Q: A lone arginine stands on a strand of the target, at a site otherwise made of helices and loops. The target is an ATP-binding protein from Ramlibacter, possibly just one domain, and the binder is a nanobody.

Target sequence: MQDLEFSLPATLADVAQATQRVRDWLPAWLDTGERDAVELALAEALTNIVEHGYAGLLPQDIRVRLVDRPGALEVDVWDRGHPIPLRRLEEADDTTFQFDPTDLEALPEGGMGLALIKAAFQEVRYRRRQGVNRLHLVRRM

Starting nanobody: EVQLVESGGGLVQTGDSLRLSCAASGSISDDYIGAWFRQAPGKQRELVARVDPDGSTGYADFAKVRFTISRDTAKQTVYLQMSSLRPEDTAVYYCAVLQNGVLYWGQGTQVTVSS

How do they meet?

A: All structures and binding effects here are predictions, not measurements. Numbering runs sequentially along each chain, without an antibody scheme. The arginine, R139, hydrogen-bonds to the backbone of G101 in the binder's CDR3. From that loop, L103 and V102 meet the target helix bearing G33, D36 and A37, while L98 meets another at L116 and A119. The binder's I33 and R50 rest against target A115.

Q: Estimate whether the binder mutations D52T/V102P improve, impair or maintain binding.

A: They likely impair it severely, and no reliable pose emerges. D52 only grazes target A115, while V102 lies against target G33. Proline may distort the backbone beside L103, which hydrogen-bonds to G33, though D52T could also contribute. The starting design stays.

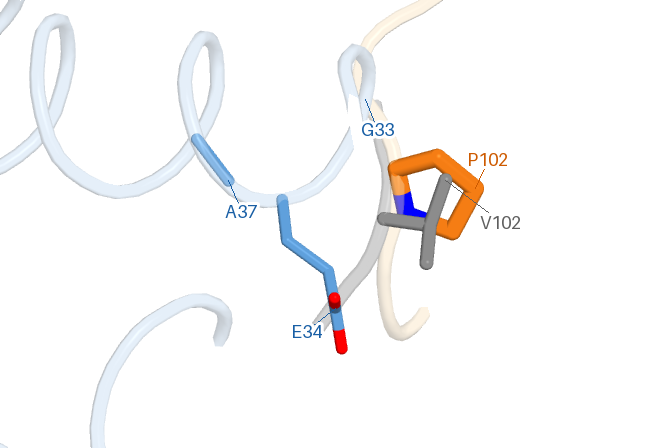
V102P near target G33, E34 and A37, with the old side chain gray, the new one orange and target residues blue. These views use one predicted model apiece and draw its polar contacts as dashes; the text follows the consensus of the predictions, so the two can differ.

Q: Does R50L/D54N enhance binding?

A: Yes, it is predicted to. In CDR2, position 50 trades target A115 for M112 and L116, greasy neighbors that plausibly suit leucine. N54 brushes target L104 and E105, and dropping the aspartate's charge may ease that approach. This becomes the best design so far.

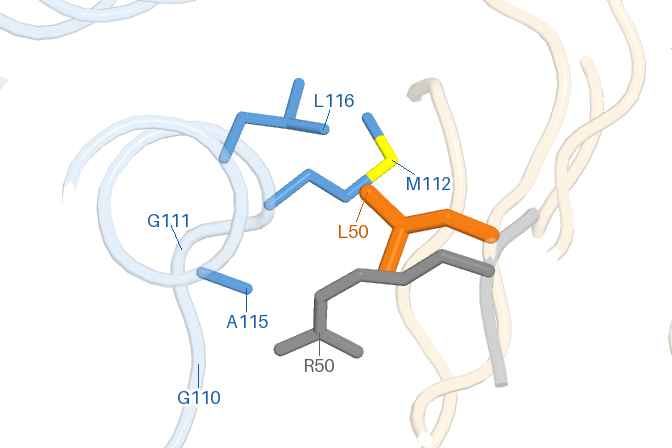
R50L beside target M112, A115 and L116.

Q: Does adding L98M/G101S make it hold the target more tightly?

A: Seemingly not; its predicted grip loosens. M98 reaches beyond target A119 to A37 and A120. S101 keeps the R139 bond and adds hydrogen bonds to target Q122 and the A119 backbone. These extra contacts don't explain the loss, and both mutations are dropped.

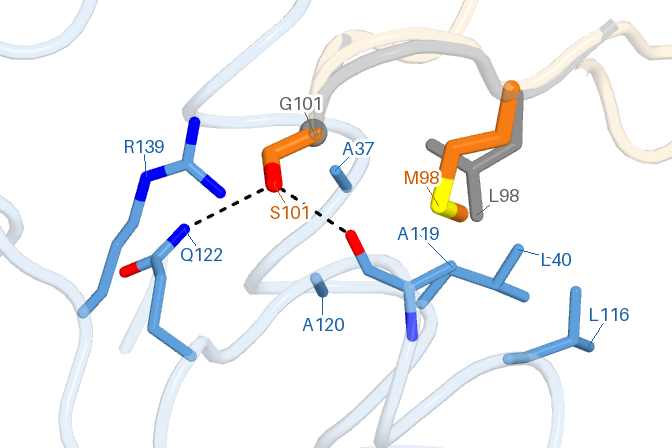
L98M/G101S among target A37, A119, A120, Q122 and R139.

Q: Estimate the effect of L98E/G101Q.

A: It likely impairs binding greatly, leaving the pose uncertain. L98 sits against target A119, where a glutamate would probably lose water without finding a charged partner. Glutamine also adds bulk beside the R139 bond. Neither is kept.

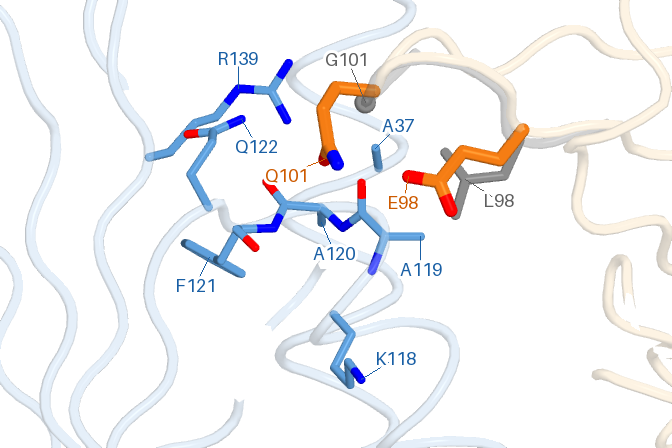
L98E/G101Q laid onto the earlier pose, near target A37, A119 and R139.

Q: Does L50R/L98I enhance binding?

A: No, predicted binding is about the same. R50 gives up target L116 but keeps M112 and hydrogen-bonds to the backbone of G111 and M112. I98 only skims target L40, L116 and A119. Gains and losses may cancel, and R50L/D54N remains the best design so far.

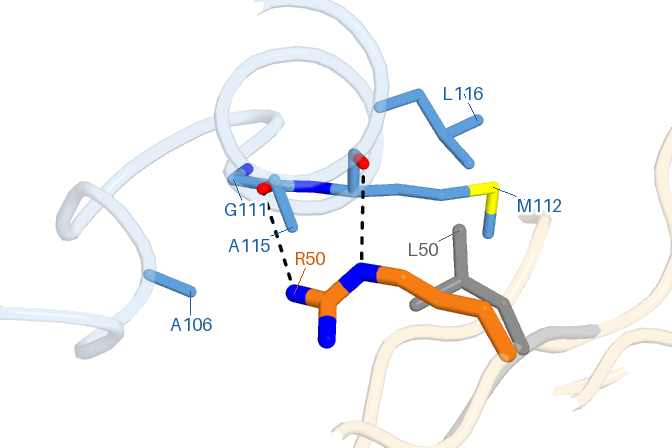
L50R beside target G111, M112 and L116.

Q: Does L50R/V102K hold on more tightly?

A: Seemingly yes, in the prediction. Where valine meets only target G33, K102 also lies along D31 and E34 and forms a salt bridge with D31. R50 bonds to the target's G111 backbone and contacts M112 and A115, while binder I33 gains L116. A lysine at this acidic edge is a plausible cause, though it isn't tested alone. The best design so far is now the start plus D54N/V102K.

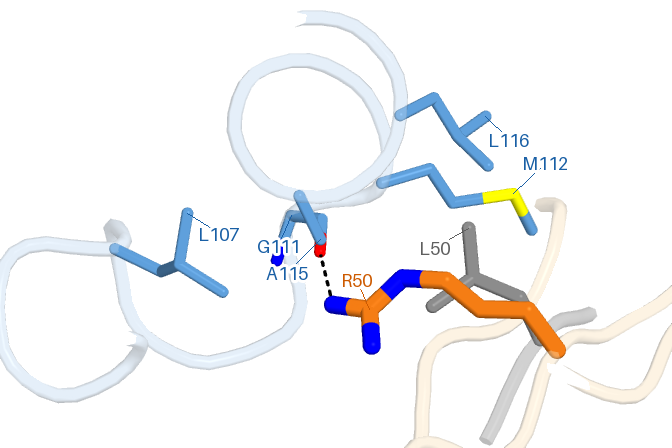
L50R near target G111, M112 and A115.

Q: Estimate whether N54I/L98A improves, impairs or maintains binding.

A: It likely impairs it sharply. I54 settles more firmly against target L104, but A98 loses L116 and hardly reaches A119, and R50 loses its G111 bond. Shortening the leucine probably leaves a gap against the helix. Both are discarded.

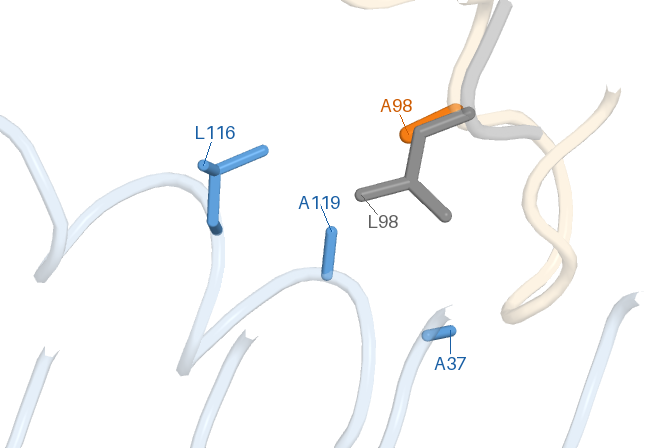
L98A facing target A37, L116 and A119.

Q: Does R50Y/Y59T enhance binding?

A: Yes, the model favors it. In place of arginine's contacts with target G111, M112 and A115, Y50 hydrogen-bonds to the G110 backbone and leans on L116. Tyrosine may suit this spot by offering both a polar tip and a nonpolar ring. T59 gives up a faint contact with target M112, which binder L47 also leaves. Both mutations join D54N/V102K in the best design so far.

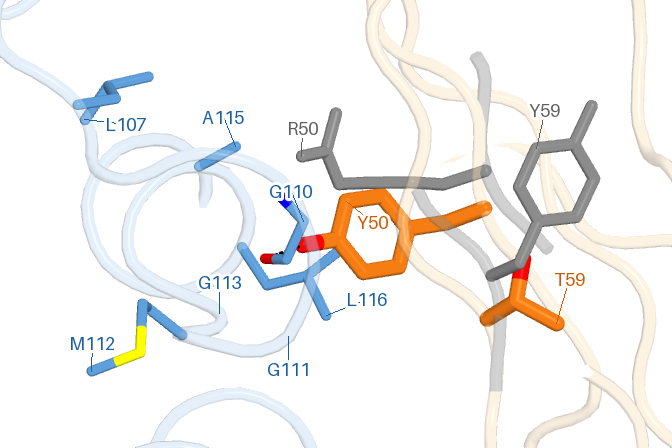
R50Y/Y59T near target G110, M112 and L116.

Q: Does L98D/G101N tighten its hold?

A: Seemingly not; the predicted grip loosens greatly, with no dependable pose. Aspartate puts a charge where L98 covers target L116 and A119, probably a poor match, and asparagine may crowd the R139 bond. Neither carries forward.

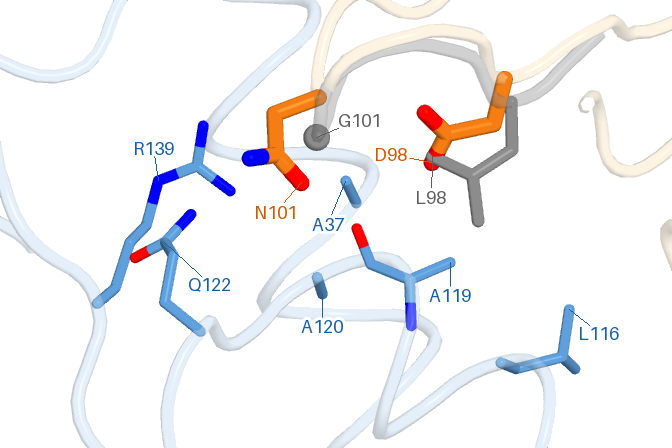
L98D/G101N overlaid on the earlier pose, near target L116, A119 and R139.

Q: Estimate what I33L/L103Q does to binding.

A: It likely impairs it badly, and the binder's placement becomes doubtful. I33 normally contacts target A115 and L116, while L103 lies across D36, A37 and L40. Glutamine could still make the backbone bond to G33, so lost nonpolar contact is a likelier cause, perhaps with the altered shape at binder position 33. Both are set aside.

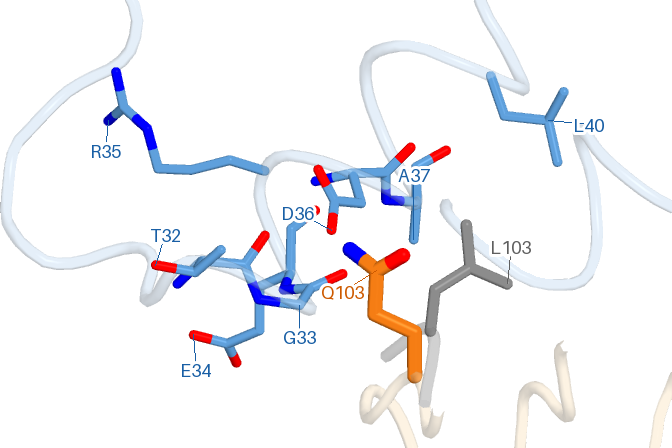
L103Q placed on the earlier pose, beside target G33, D36, A37 and L40.

Q: Does G58L/G101I enhance binding?

A: No, predicted binding falls steeply. Position 58 swaps a light touch on target G110 for equally light ones on E44 and G111. I101 keeps the R139 bond and adds target A120 and Q122, but Y50 loses its G110 bond. Bulk at either former glycine may disturb the fit, so both glycines stay.

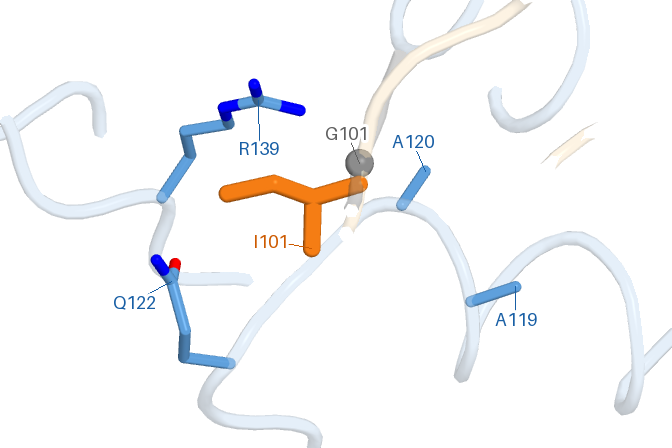
G101I beside target A120, Q122 and R139.

Q: Does Y50R/G101R hold on more tightly?

A: Seemingly not; the modelled grip loosens and the pose shifts. R50 bonds to the target's M112 backbone, giving up G110 and L116. R101 keeps the R139 bond, adds one to the A119 backbone and contacts A120 and Q122, but brings a positive charge next to R139. Either mutation could be costly, and neither stays.

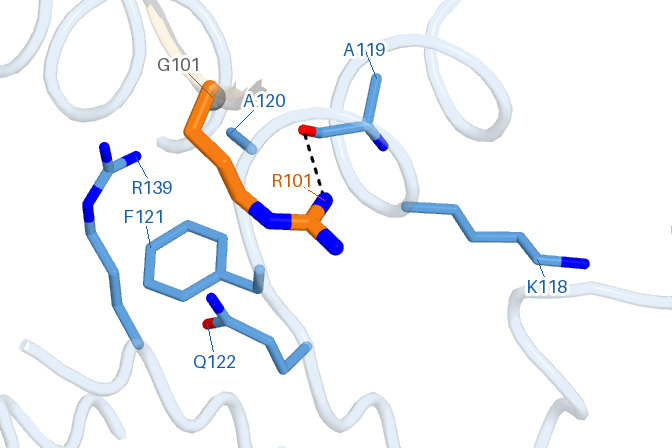
G101R near target A119, A120, Q122 and R139.

Q: Estimate the effect of I33V/Y50F.

A: It likely impairs binding heavily. F50 contacts target M112, G113 and L116 but lacks a hydroxyl to bond with G110. The shorter V33 only grazes target A115, L116 and A119. A new backbone bond between binder G101 and target A119 apparently cannot compensate, and the mutant is dropped.

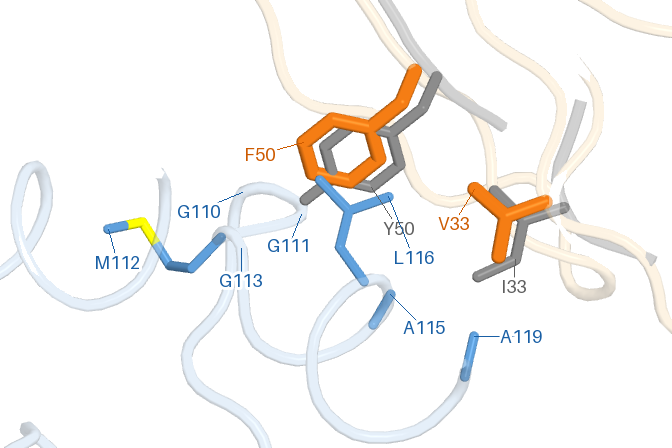
I33V/Y50F beside target G110, M112, A115 and L116.

Q: Does Y50F/L103R enhance binding?

A: No, it is predicted to reduce it greatly, without a trustworthy pose. The bond to target G110 is again impossible. Arginine might seem suited to target D36, but L103 also covers A37 and L40, which probably prefer a nonpolar partner. Neither is retained.

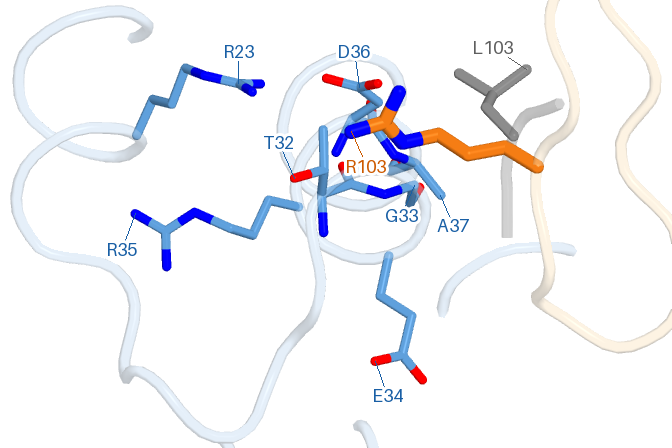
L103R superimposed on the earlier pose, near target G33, D36 and A37.

Q: Does I33M/L103D grip more tightly?

A: Seemingly not; its computed grip is far looser and its pose unresolved. D103 would sit near target D36, inviting repulsion while removing leucine's cover of A37 and L40. Flexible methionine may also fit target A115 and L116 less well. The best design so far stands.

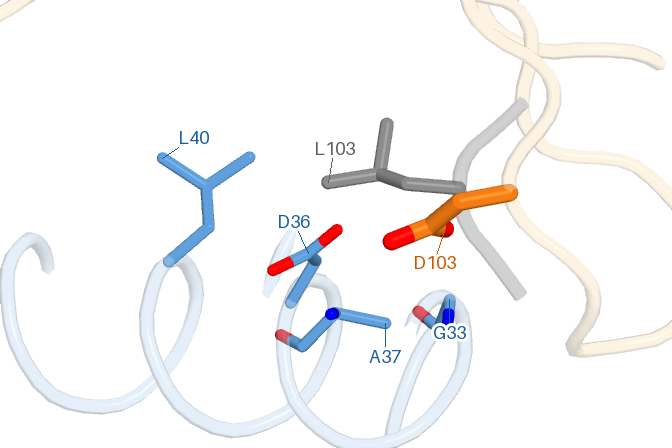
L103D laid onto the earlier pose, by target D36, A37 and L40.

Q: Estimate whether L98A/L103G improves, impairs or maintains binding.

A: It likely impairs it drastically, with no convincing pose. The pair strips away the leucines that meet target L116 and A119 on one helix and A37 and L40 on the other. No charge is introduced, so lost packing or a floppier CDR3 is the probable cause. Both leucines stay.

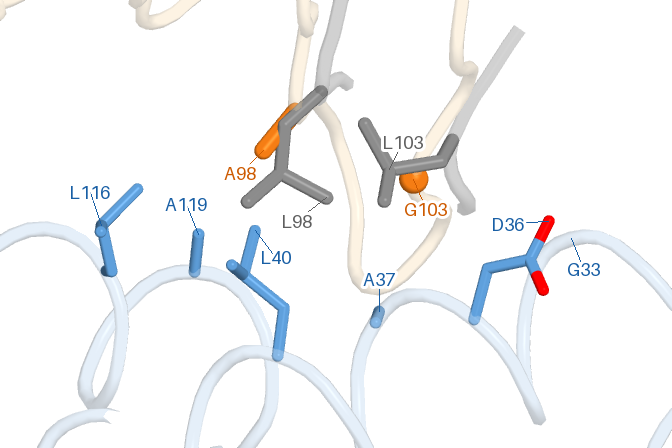
L98A/L103G facing target A37, L40, L116 and A119.

Q: Does Y50R/S56W enhance binding?

A: No, predicted binding drops a long way. R50 forms a salt bridge with target E44 and contacts M112 and L116, but loses the G110 bond. Where serine brushes target E109, W56 spreads over L104, E105, L107 and G111. The pose shifts: binder L98 gains A37, G101 bonds to A119, and K102 loses E34. The added contacts may come at the expense of a better seating, and the mutant is dropped.

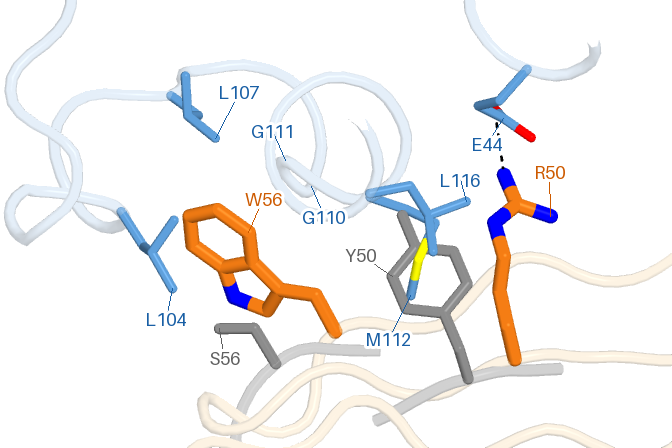
Y50R/S56W among target E44, L104, L107, M112 and L116.

Q: Does I33L/L98G hold on more tightly?

A: Seemingly not; the predicted grip is much weaker. L33 preserves the contacts with target A115 and L116, but G98 loses L116 and A119, and Y50 loses its G110 bond. That points toward the missing leucine, without isolating it. Neither is kept.

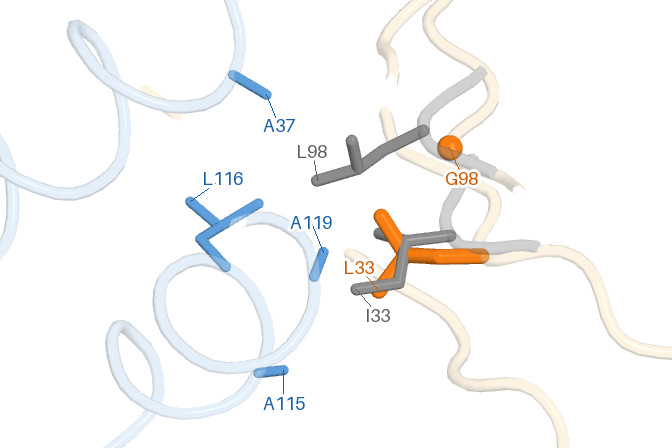
I33L/L98G near target A115, L116 and A119.

Q: Which design is best overall?

A: The start plus R50Y/D54N/Y59T/V102K, predicted to bind far better than the starting nanobody, with a confidently modelled interface.

Final sequence: EVQLVESGGGLVQTGDSLRLSCAASGSISDDYIGAWFRQAPGKQRELVAYVDPNGSTGTADFAKVRFTISRDTAKQTVYLQMSSLRPEDTAVYYCAVLQNGKLYWGQGTQVTVSS

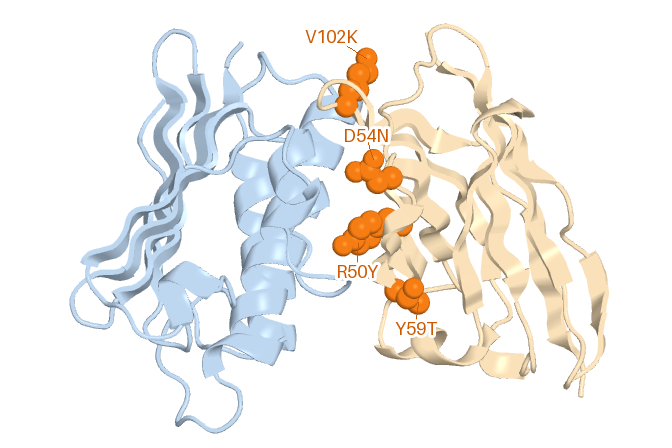
The whole final complex, with the target pale blue, the binder pale orange and side chains that differ from the start as orange spheres.

Q: What does this target want from a binder?

A: The predictions favor nonpolar side chains against its helices: I33 and L98 on the target's A115, L116 and A119 patch, and L103 and framework F37 around target L40. They favor polar partners around that core: tyrosine at 50 for the target's G110 backbone, lysine at 102 for D31, and framework W105 for D36. The backbones of binder G101 and L103 add bonds to target R139 and G33. Binder D61 remains near the like-charged target E51, an untested possible weakness.

The predictions disfavor shrinking or charging L98 or L103, giving up Y50, and adding a side chain at 101, even when that creates more contacts. Since every mutation comes paired with another, these preferences for individual positions are inferences.